The binder covers a patch of β-strands and neighbouring loops on an SMI1/KNR4 family protein from Bacteroidota, a surface that mixes aromatic, acidic and uncharged polar side chains. All structures and outcomes described here come from computation, and none from an experiment.

Target sequence: MQALLTDELNQYSTNTVMQLAEDKSSLIWHFRIRNLIAPNSTVFPDLLSFPPVIISFIQKLDSYINLNDNWDSYGAVAPSVISIRNARRFLINNANVSLPYYFISPGVNGEVMIELSKGRKAAEIYFNSDKSTELLLFENNNCLLESNLKDSIKELIKFFND

Starting minibinder, 71 residues: MPKDISPEVREEIEEVALELVKRQGVDISDSDLSSIKLDILEQFRNVPGIDDFRPQIMKKLRILRDEKKKQ

Modelled complex:
Amino acid sequence: MQALLTDELNQYSTNTVMQLAEDKSSLIWHFRIRNLIAPNSTVFPDLLSFPPVIISFIQKLDSYINLNDNWDSYGAVAPSVISIRNARRFLINNANVSLPYYFISPGVNGEVMIELSKGRKAAEIYFNSDKSTELLLFENNNCLLESNLKDSIKELIKFFND
Amino acid sequence: MPKDISPEVREEIEEVALELVKRQGVDISDSDLSSIKLDILEQFRNVPGIDDFRPQIMKKLRILRDEKKKQ
Repeated sequence: MQALLTDELNQYSTNTVMQLAEDKSSLIWHFRIRNLIAPNSTVFPDLLSFPPVIISFIQKLDSYINLNDNWDSYGAVAPSVISIRNARRFLINNANVSLPYYFISPGVNGEVMIELSKGRKAAEIYFNSDKSTELLLFENNNCLLESNLKDSIKELIKFFND
Repeated sequence: MPKDISPEVREEIEEVALELVKRQGVDISDSDLSSIKLDILEQFRNVPGIDDFRPQIMKKLRILRDEKKKQ
């Protein structure tokens, strides 16, 4: 099995792998091919098992590496690699938790923000360029809690599942 | 890609942002700005592309806060 799967991998061109890096819509297709060829590999199987919104957020987040300063045409600082990495780590590490992900966006000072929304409840998670995190919980657009992820991740989960 | 919001709608958003910032006290926290952003997004929820305009809304709110501090 392993030798036959390795031969199938050799049939795929280097250009196909490069296109996957440039063509976000085909990313899942190539992950599925790699999972078929190497089913015990941990390289890509977790992404294919993620909820579609998390896959979409990770793809959008990875595209932020290509943004330059002034990306919003209003003088925003390019998103920091640290912010991008920490946001991605959060999404992967919490992919098995049902959270109402709504929007992901760069901030204006190099941070990344993830917004959650369910009914009258909302949350904002900031991944700052200095490695700090901020968590804000809102009900009816009024801030109920201002904390960080490490101290309040369980509170975040409880907030949306009560 | 920030775009697709007409200049007329952008001006309306900025007018609402100014009014909401004016209603705040002297010390406007980042969480206060986030609350205002959420109010703006709710008011303009039917505008196509409004969700992608979040960074520009926050940028304008931060500018307005800074201008208010100078008064």

Each mutant is made from the parent sequence, meaning the best design so far, and is compared with it. All substitutions are in the binder.

The first mutant, F53M, replaces a helix 3 phenylalanine that has no lasting contact with the target. If this substitution is made, the binder is predicted to bind about equally well. Met53 also makes no steady contact, which probably explains the indifference, and the parent keeps Phe53.

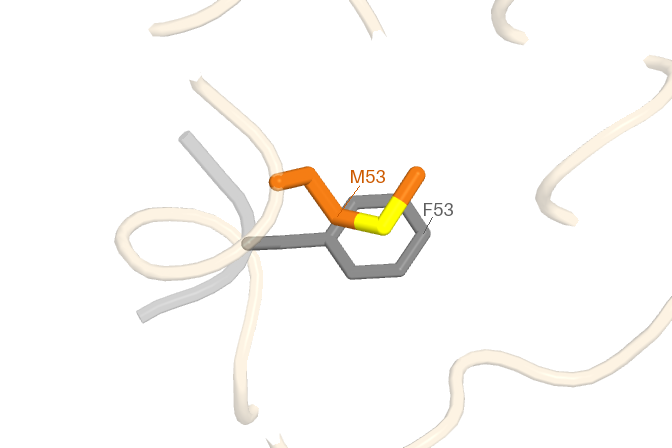
F53M, with the old side chain in gray and the new in orange; target residues, blue in other close-ups, are too distant to be drawn. Only one of the repeated predictions is pictured each time, with dashes for its possible hydrogen bonds; the text goes by what most predictions agree on, which may be fewer bonds.

Q56Y changes a helix 3 glutamine that rests against the target's loop residue Tyr74. With Q56Y, predicted binding weakens sharply. The mutant cannot be placed reliably on the target, perhaps because a rigid ring crowds that loop.

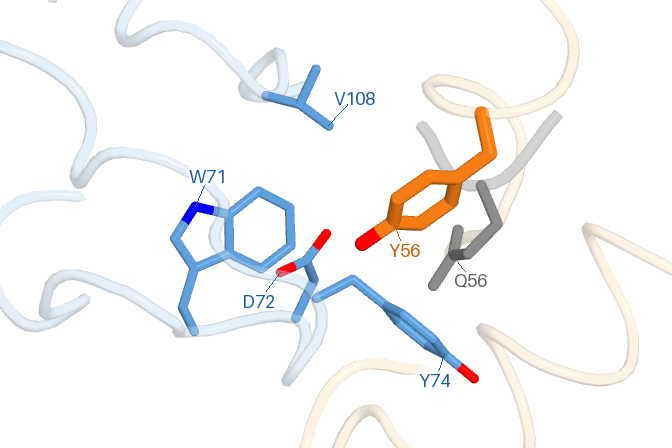
Q56Y beside target Trp71, Asp72, Tyr74 and Val108.

In helix 2, E42M replaces a glutamate hydrogen-bonded to target Asn141. Relative to the parent, it is likely detrimental to binding. Its placement is uncertain, and methionine is presumably a poor substitute as a partner for the asparagine's amide.

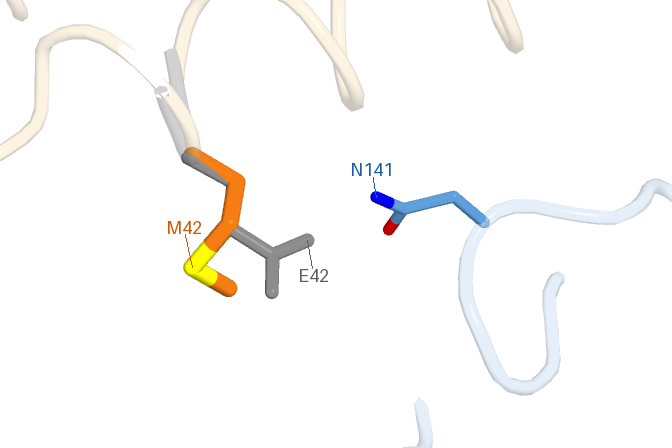
E42M beside target Asn141.

R62H changes a helix 3 arginine that only grazes target Val108 and Asn109. Next to the parent, this mutant is predicted to bind better. His62 has no persistent target contact at this stage, so the contacts do not explain the gain. R62H joins the parent sequence.

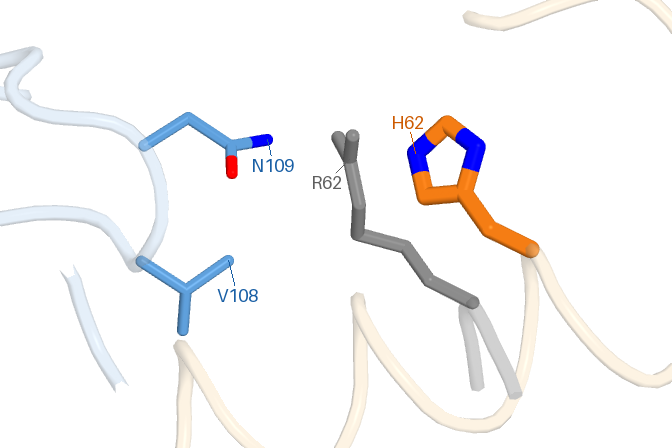
R62H near target Val108 and Asn109.

D51P replaces a helix 3 aspartate that lies against target Phe103. One would expect this mutant to bind far more weakly than the parent. No dependable arrangement emerges. Proline removes the carboxylate and constrains the backbone, and either could matter.

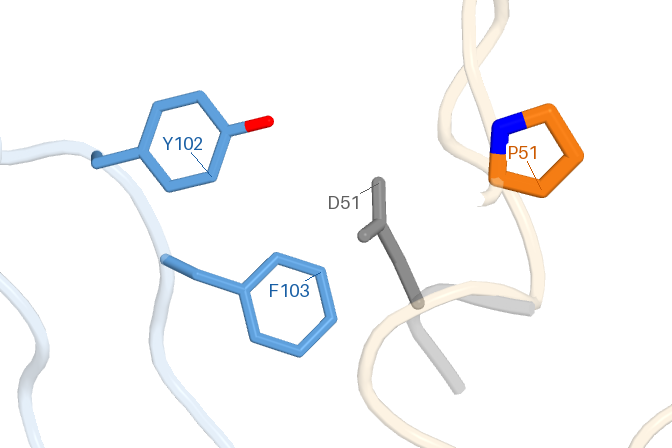
D51P, overlaid on the parent's pose, with target Tyr102 and Phe103.

R54F, one helical turn along, replaces an arginine that leans on target Phe103 and forms a salt bridge with target Glu115. If it is made, the binder is predicted to bind much worse. The complex becomes uncertain, plausibly because a phenyl ring offers packing but no charge to pair with the glutamate.

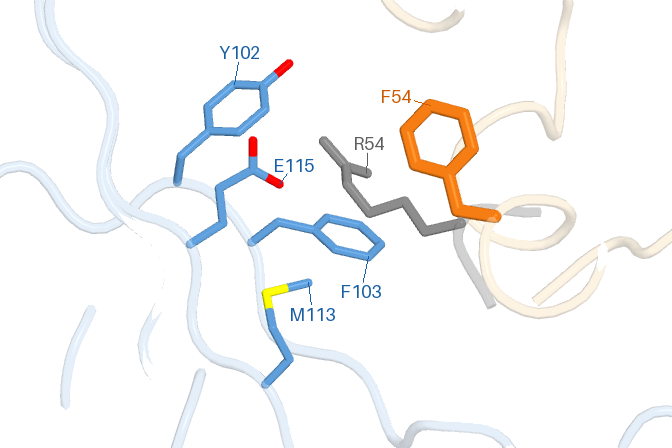
R54F, overlaid on the parent's pose, with target Tyr102, Phe103, Met113 and Glu115.

D51R reverses the charge of the aspartate next to target Phe103. With D51R, modelled binding falls steeply. The binder finds no clear position, and a long cation may be both too bulky here and repelled by the binder's own Arg54.

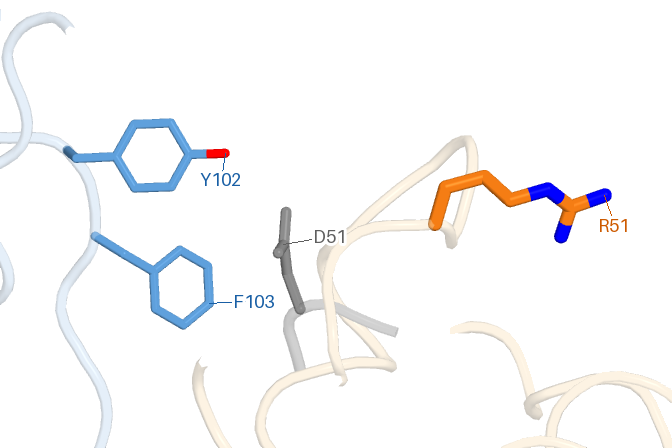
D51R, superposed on the parent, beside target Tyr102 and Phe103.

R54L puts leucine in place of the arginine touching target Phe103 and Glu115. It is predicted to be highly detrimental to binding. The model gives no trustworthy geometry, but a short hydrocarbon side chain cannot keep the salt bridge, a likely cause of the loss.

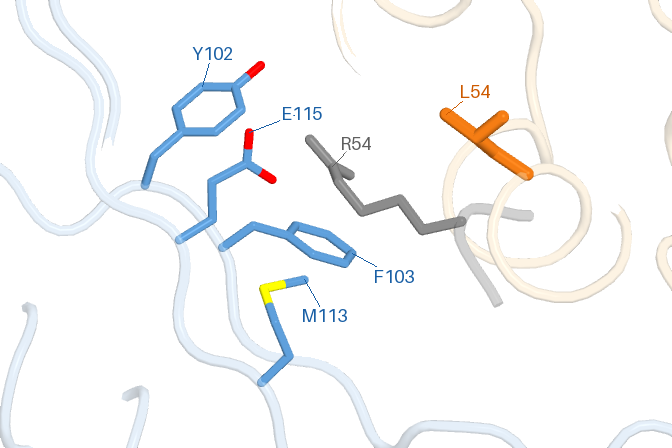
R54L, superposed on the parent, beside target Tyr102, Phe103, Met113 and Glu115.

D51Y introduces an aromatic ring where the aspartate meets target Phe103. Next to the parent, this mutant binds far worse in the prediction. Its docking is unresolved, suggesting that an aromatic neighbour on the target is not enough to make a ring welcome.

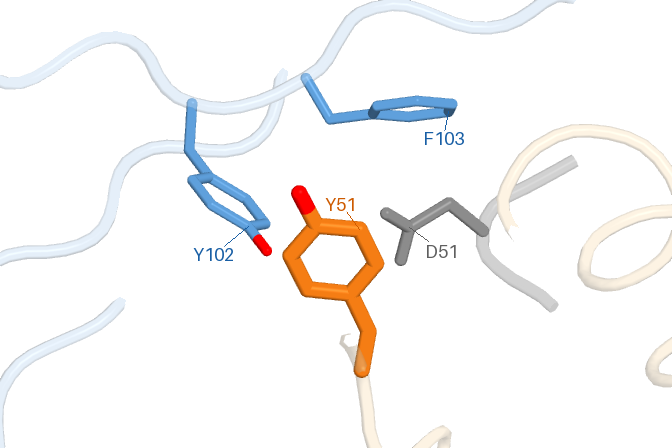
D51Y, laid onto the parent's pose, near target Tyr102 and Phe103.

D39K changes a helix 2 aspartate that hydrogen-bonds to target Asn141. One would expect the mutant to bind more weakly than the parent. Its contacts cannot be assigned with confidence. Lysine's side chain cannot accept a hydrogen bond as aspartate's does, which may undo this link.

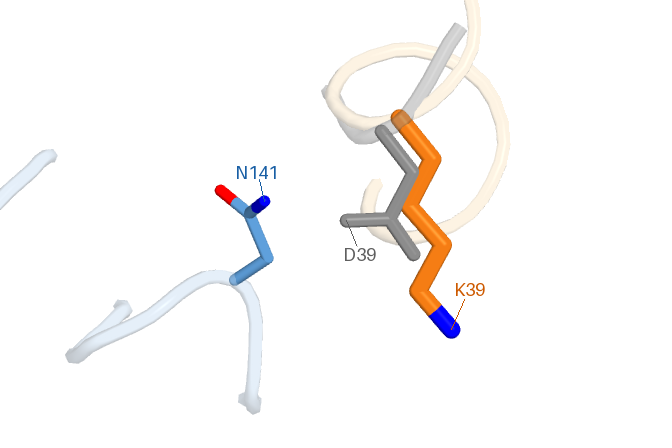
D39K beside target Asn141.

R54I substitutes a β-branched side chain for the arginine that contacts target Phe103 and Glu115. If it is made, the binder is expected to bind much worse. Again no settled complex forms. Aromatic and aliphatic replacements fare alike, which points to a need for arginine's charge and reach.

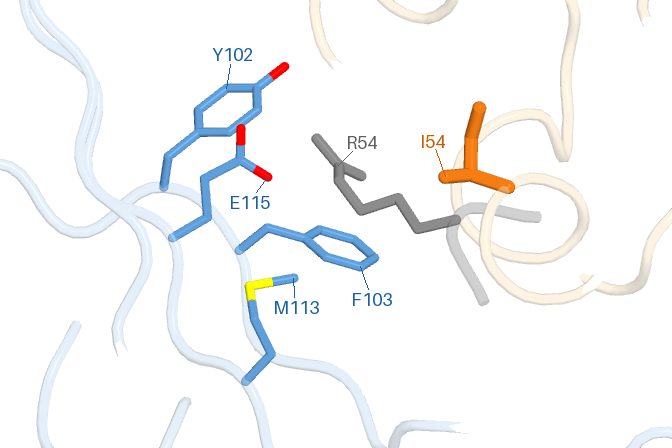
R54I, laid onto the parent's pose, near target Tyr102, Phe103, Met113 and Glu115.

K59G removes the side chain of a helix 3 lysine that hydrogen-bonds to the backbone of target Tyr74. With K59G, predicted binding improves greatly. Gly59 only brushes target Asp72 and Tyr74, but contacts shift elsewhere. Binder Glu14, in helix 1, gains a hydrogen bond to target Tyr74, binder Ser34 gains one to target Tyr126, and binder Ser31 settles against target Leu136. Meanwhile binder Asp51 leaves target Phe103, and binder Gln56 loses a hydrogen bond to target Asp72. Removing the long lysine may let the whole binder seat more favorably. K59G is carried forward alongside R62H.

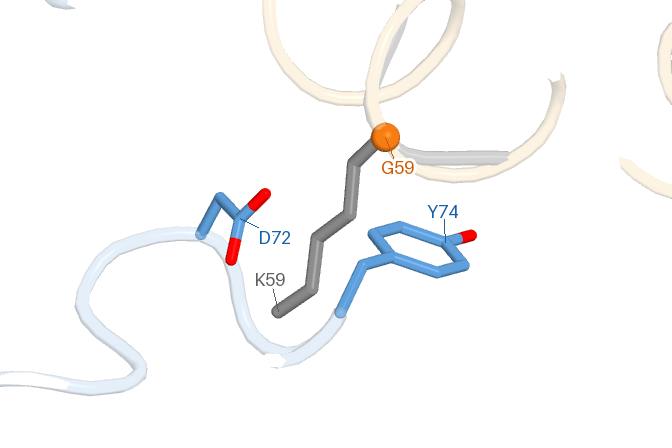
K59G, with the old binder laid onto the new pose, near target Asp72 and Tyr74.

D51K replaces the aspartate, which in this parent both touches and hydrogen-bonds to target Tyr102. Relative to the parent, it is likely very damaging to binding. The placement is unreliable, and, as with arginine, a long positive side chain probably cannot do the work of a compact carboxylate.

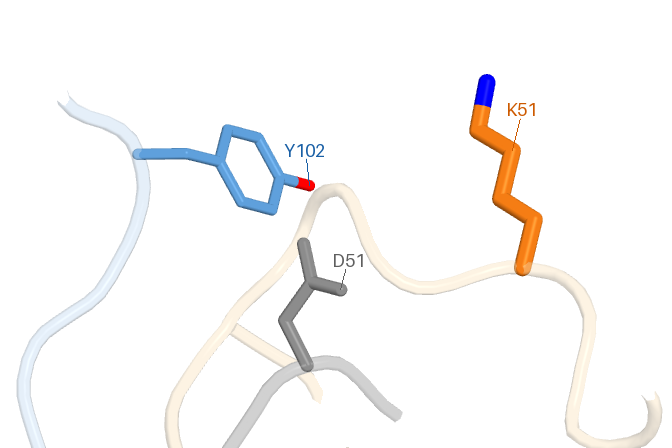
D51K, overlaid on the parent's pose, with target Tyr102.

D51N converts the same aspartate, the partner of target Tyr102, to its neutral amide. Next to the parent, the mutant is computed to bind far worse. It too lacks a well-defined position. Since asparagine is nearly the same size, the carboxylate itself seems to be needed, a reading that fits every substitution tried here.

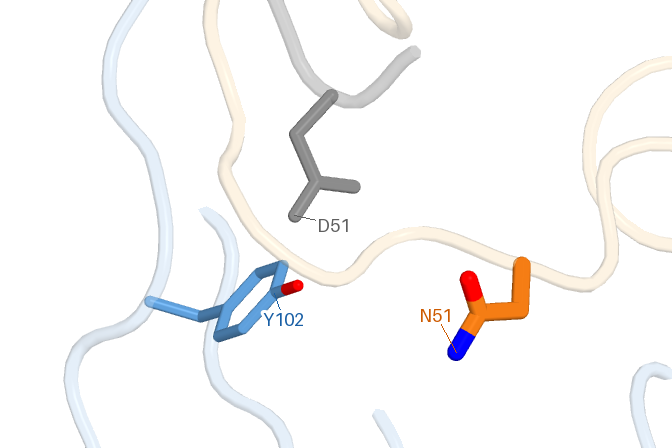
D51N, overlaid on the parent's pose, with target Tyr102.

K37H changes a helix 2 lysine that forms salt bridges with target Glu115 and Glu124. One would expect this mutant to bind much more weakly than the parent. No convincing complex results. Histidine is shorter and mostly uncharged at neutral pH, so it probably leaves these strand glutamates poorly compensated.

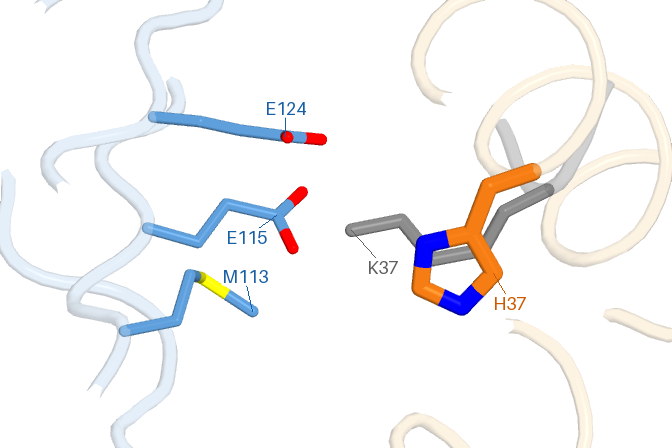
K37H beside target Met113, Glu115 and Glu124.

S35R replaces a helix 2 serine hydrogen-bonded to the backbone of target Asn141. With S35R, predicted binding weakens severely. The binder's position becomes doubtful. A serine reaching the target's backbone implies a close approach, which may leave no room for arginine.

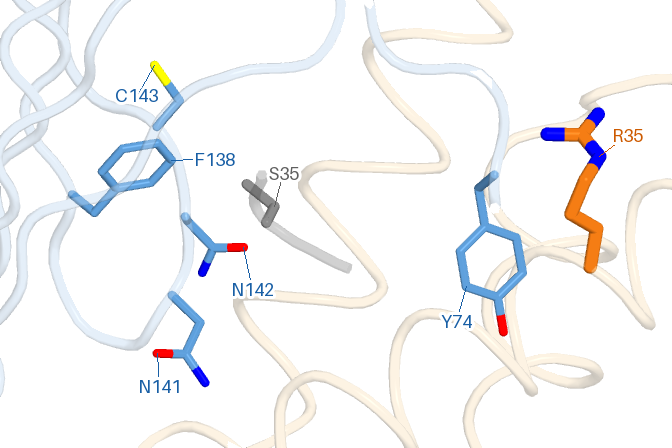
S35R, superposed on the parent, with target Tyr74, Phe138, Asn141, Asn142 and Cys143.

L38F enlarges a helix 2 leucine that sits against target Phe138 and Asn141. Relative to the parent, it is predicted to benefit binding. Phe38 keeps those partners and also reaches target Glu115, Ala122 and Glu124, while binder Arg54 adds packing against target Glu115. The broader ring likely fills space over the small alanine. L38F is kept.

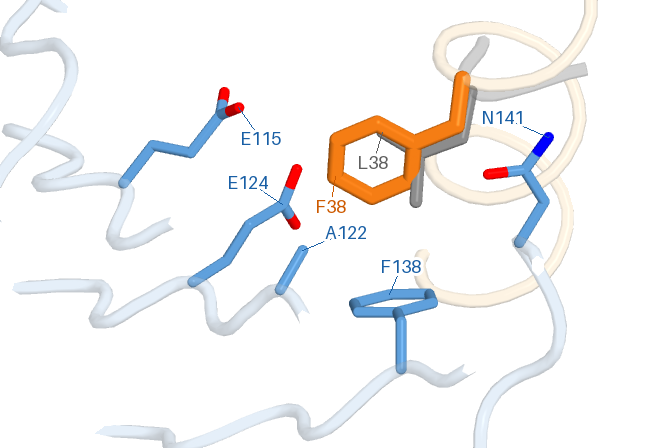
L38F among target Glu115, Ala122, Glu124, Phe138 and Asn141.

The best design overall combines L38F, K59G and R62H. Its interface is modelled with confidence, and it is predicted to bind far better than the starting design.

Final sequence: MPKDISPEVREEIEEVALELVKRQGVDISDSDLSSIKFDILEQFRNVPGIDDFRPQIMGKLHILRDEKKKQ

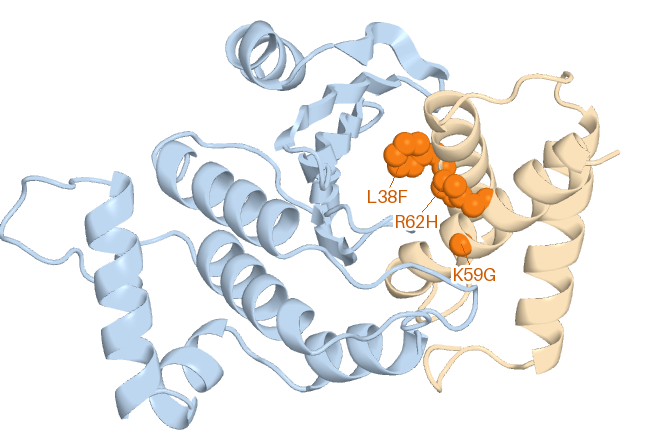
The final complex, with the target in pale blue, the binder in pale orange and the side chains that differ from the start as orange spheres.

Against this target, the predictions favor long positive side chains at binder positions 37 and 54: Lys37 pairs with target Glu115 and Glu124, and Arg54 pairs with target Glu115 while lying against target Tyr102 and Phe103. They favor aspartate at binder position 51, facing target Tyr102, and phenylalanine over leucine at position 38, spreading across the strands. Around target Asn141 they prefer the binder's small Ser35 and acidic Asp39 and Glu42, although Glu42 has no steady contact in the final complex. Toward the target's loops, they favor glutamine at binder position 56, glycine at 59 and histidine at 62, which ends up touching target Val108.

The predictions argue against hydrophobic replacements for binder Arg54, histidine at 37, and removing the charge at 51, even with asparagine. They also disfavor arginine at 35, tyrosine at 56, lysine at 39 and methionine at 42.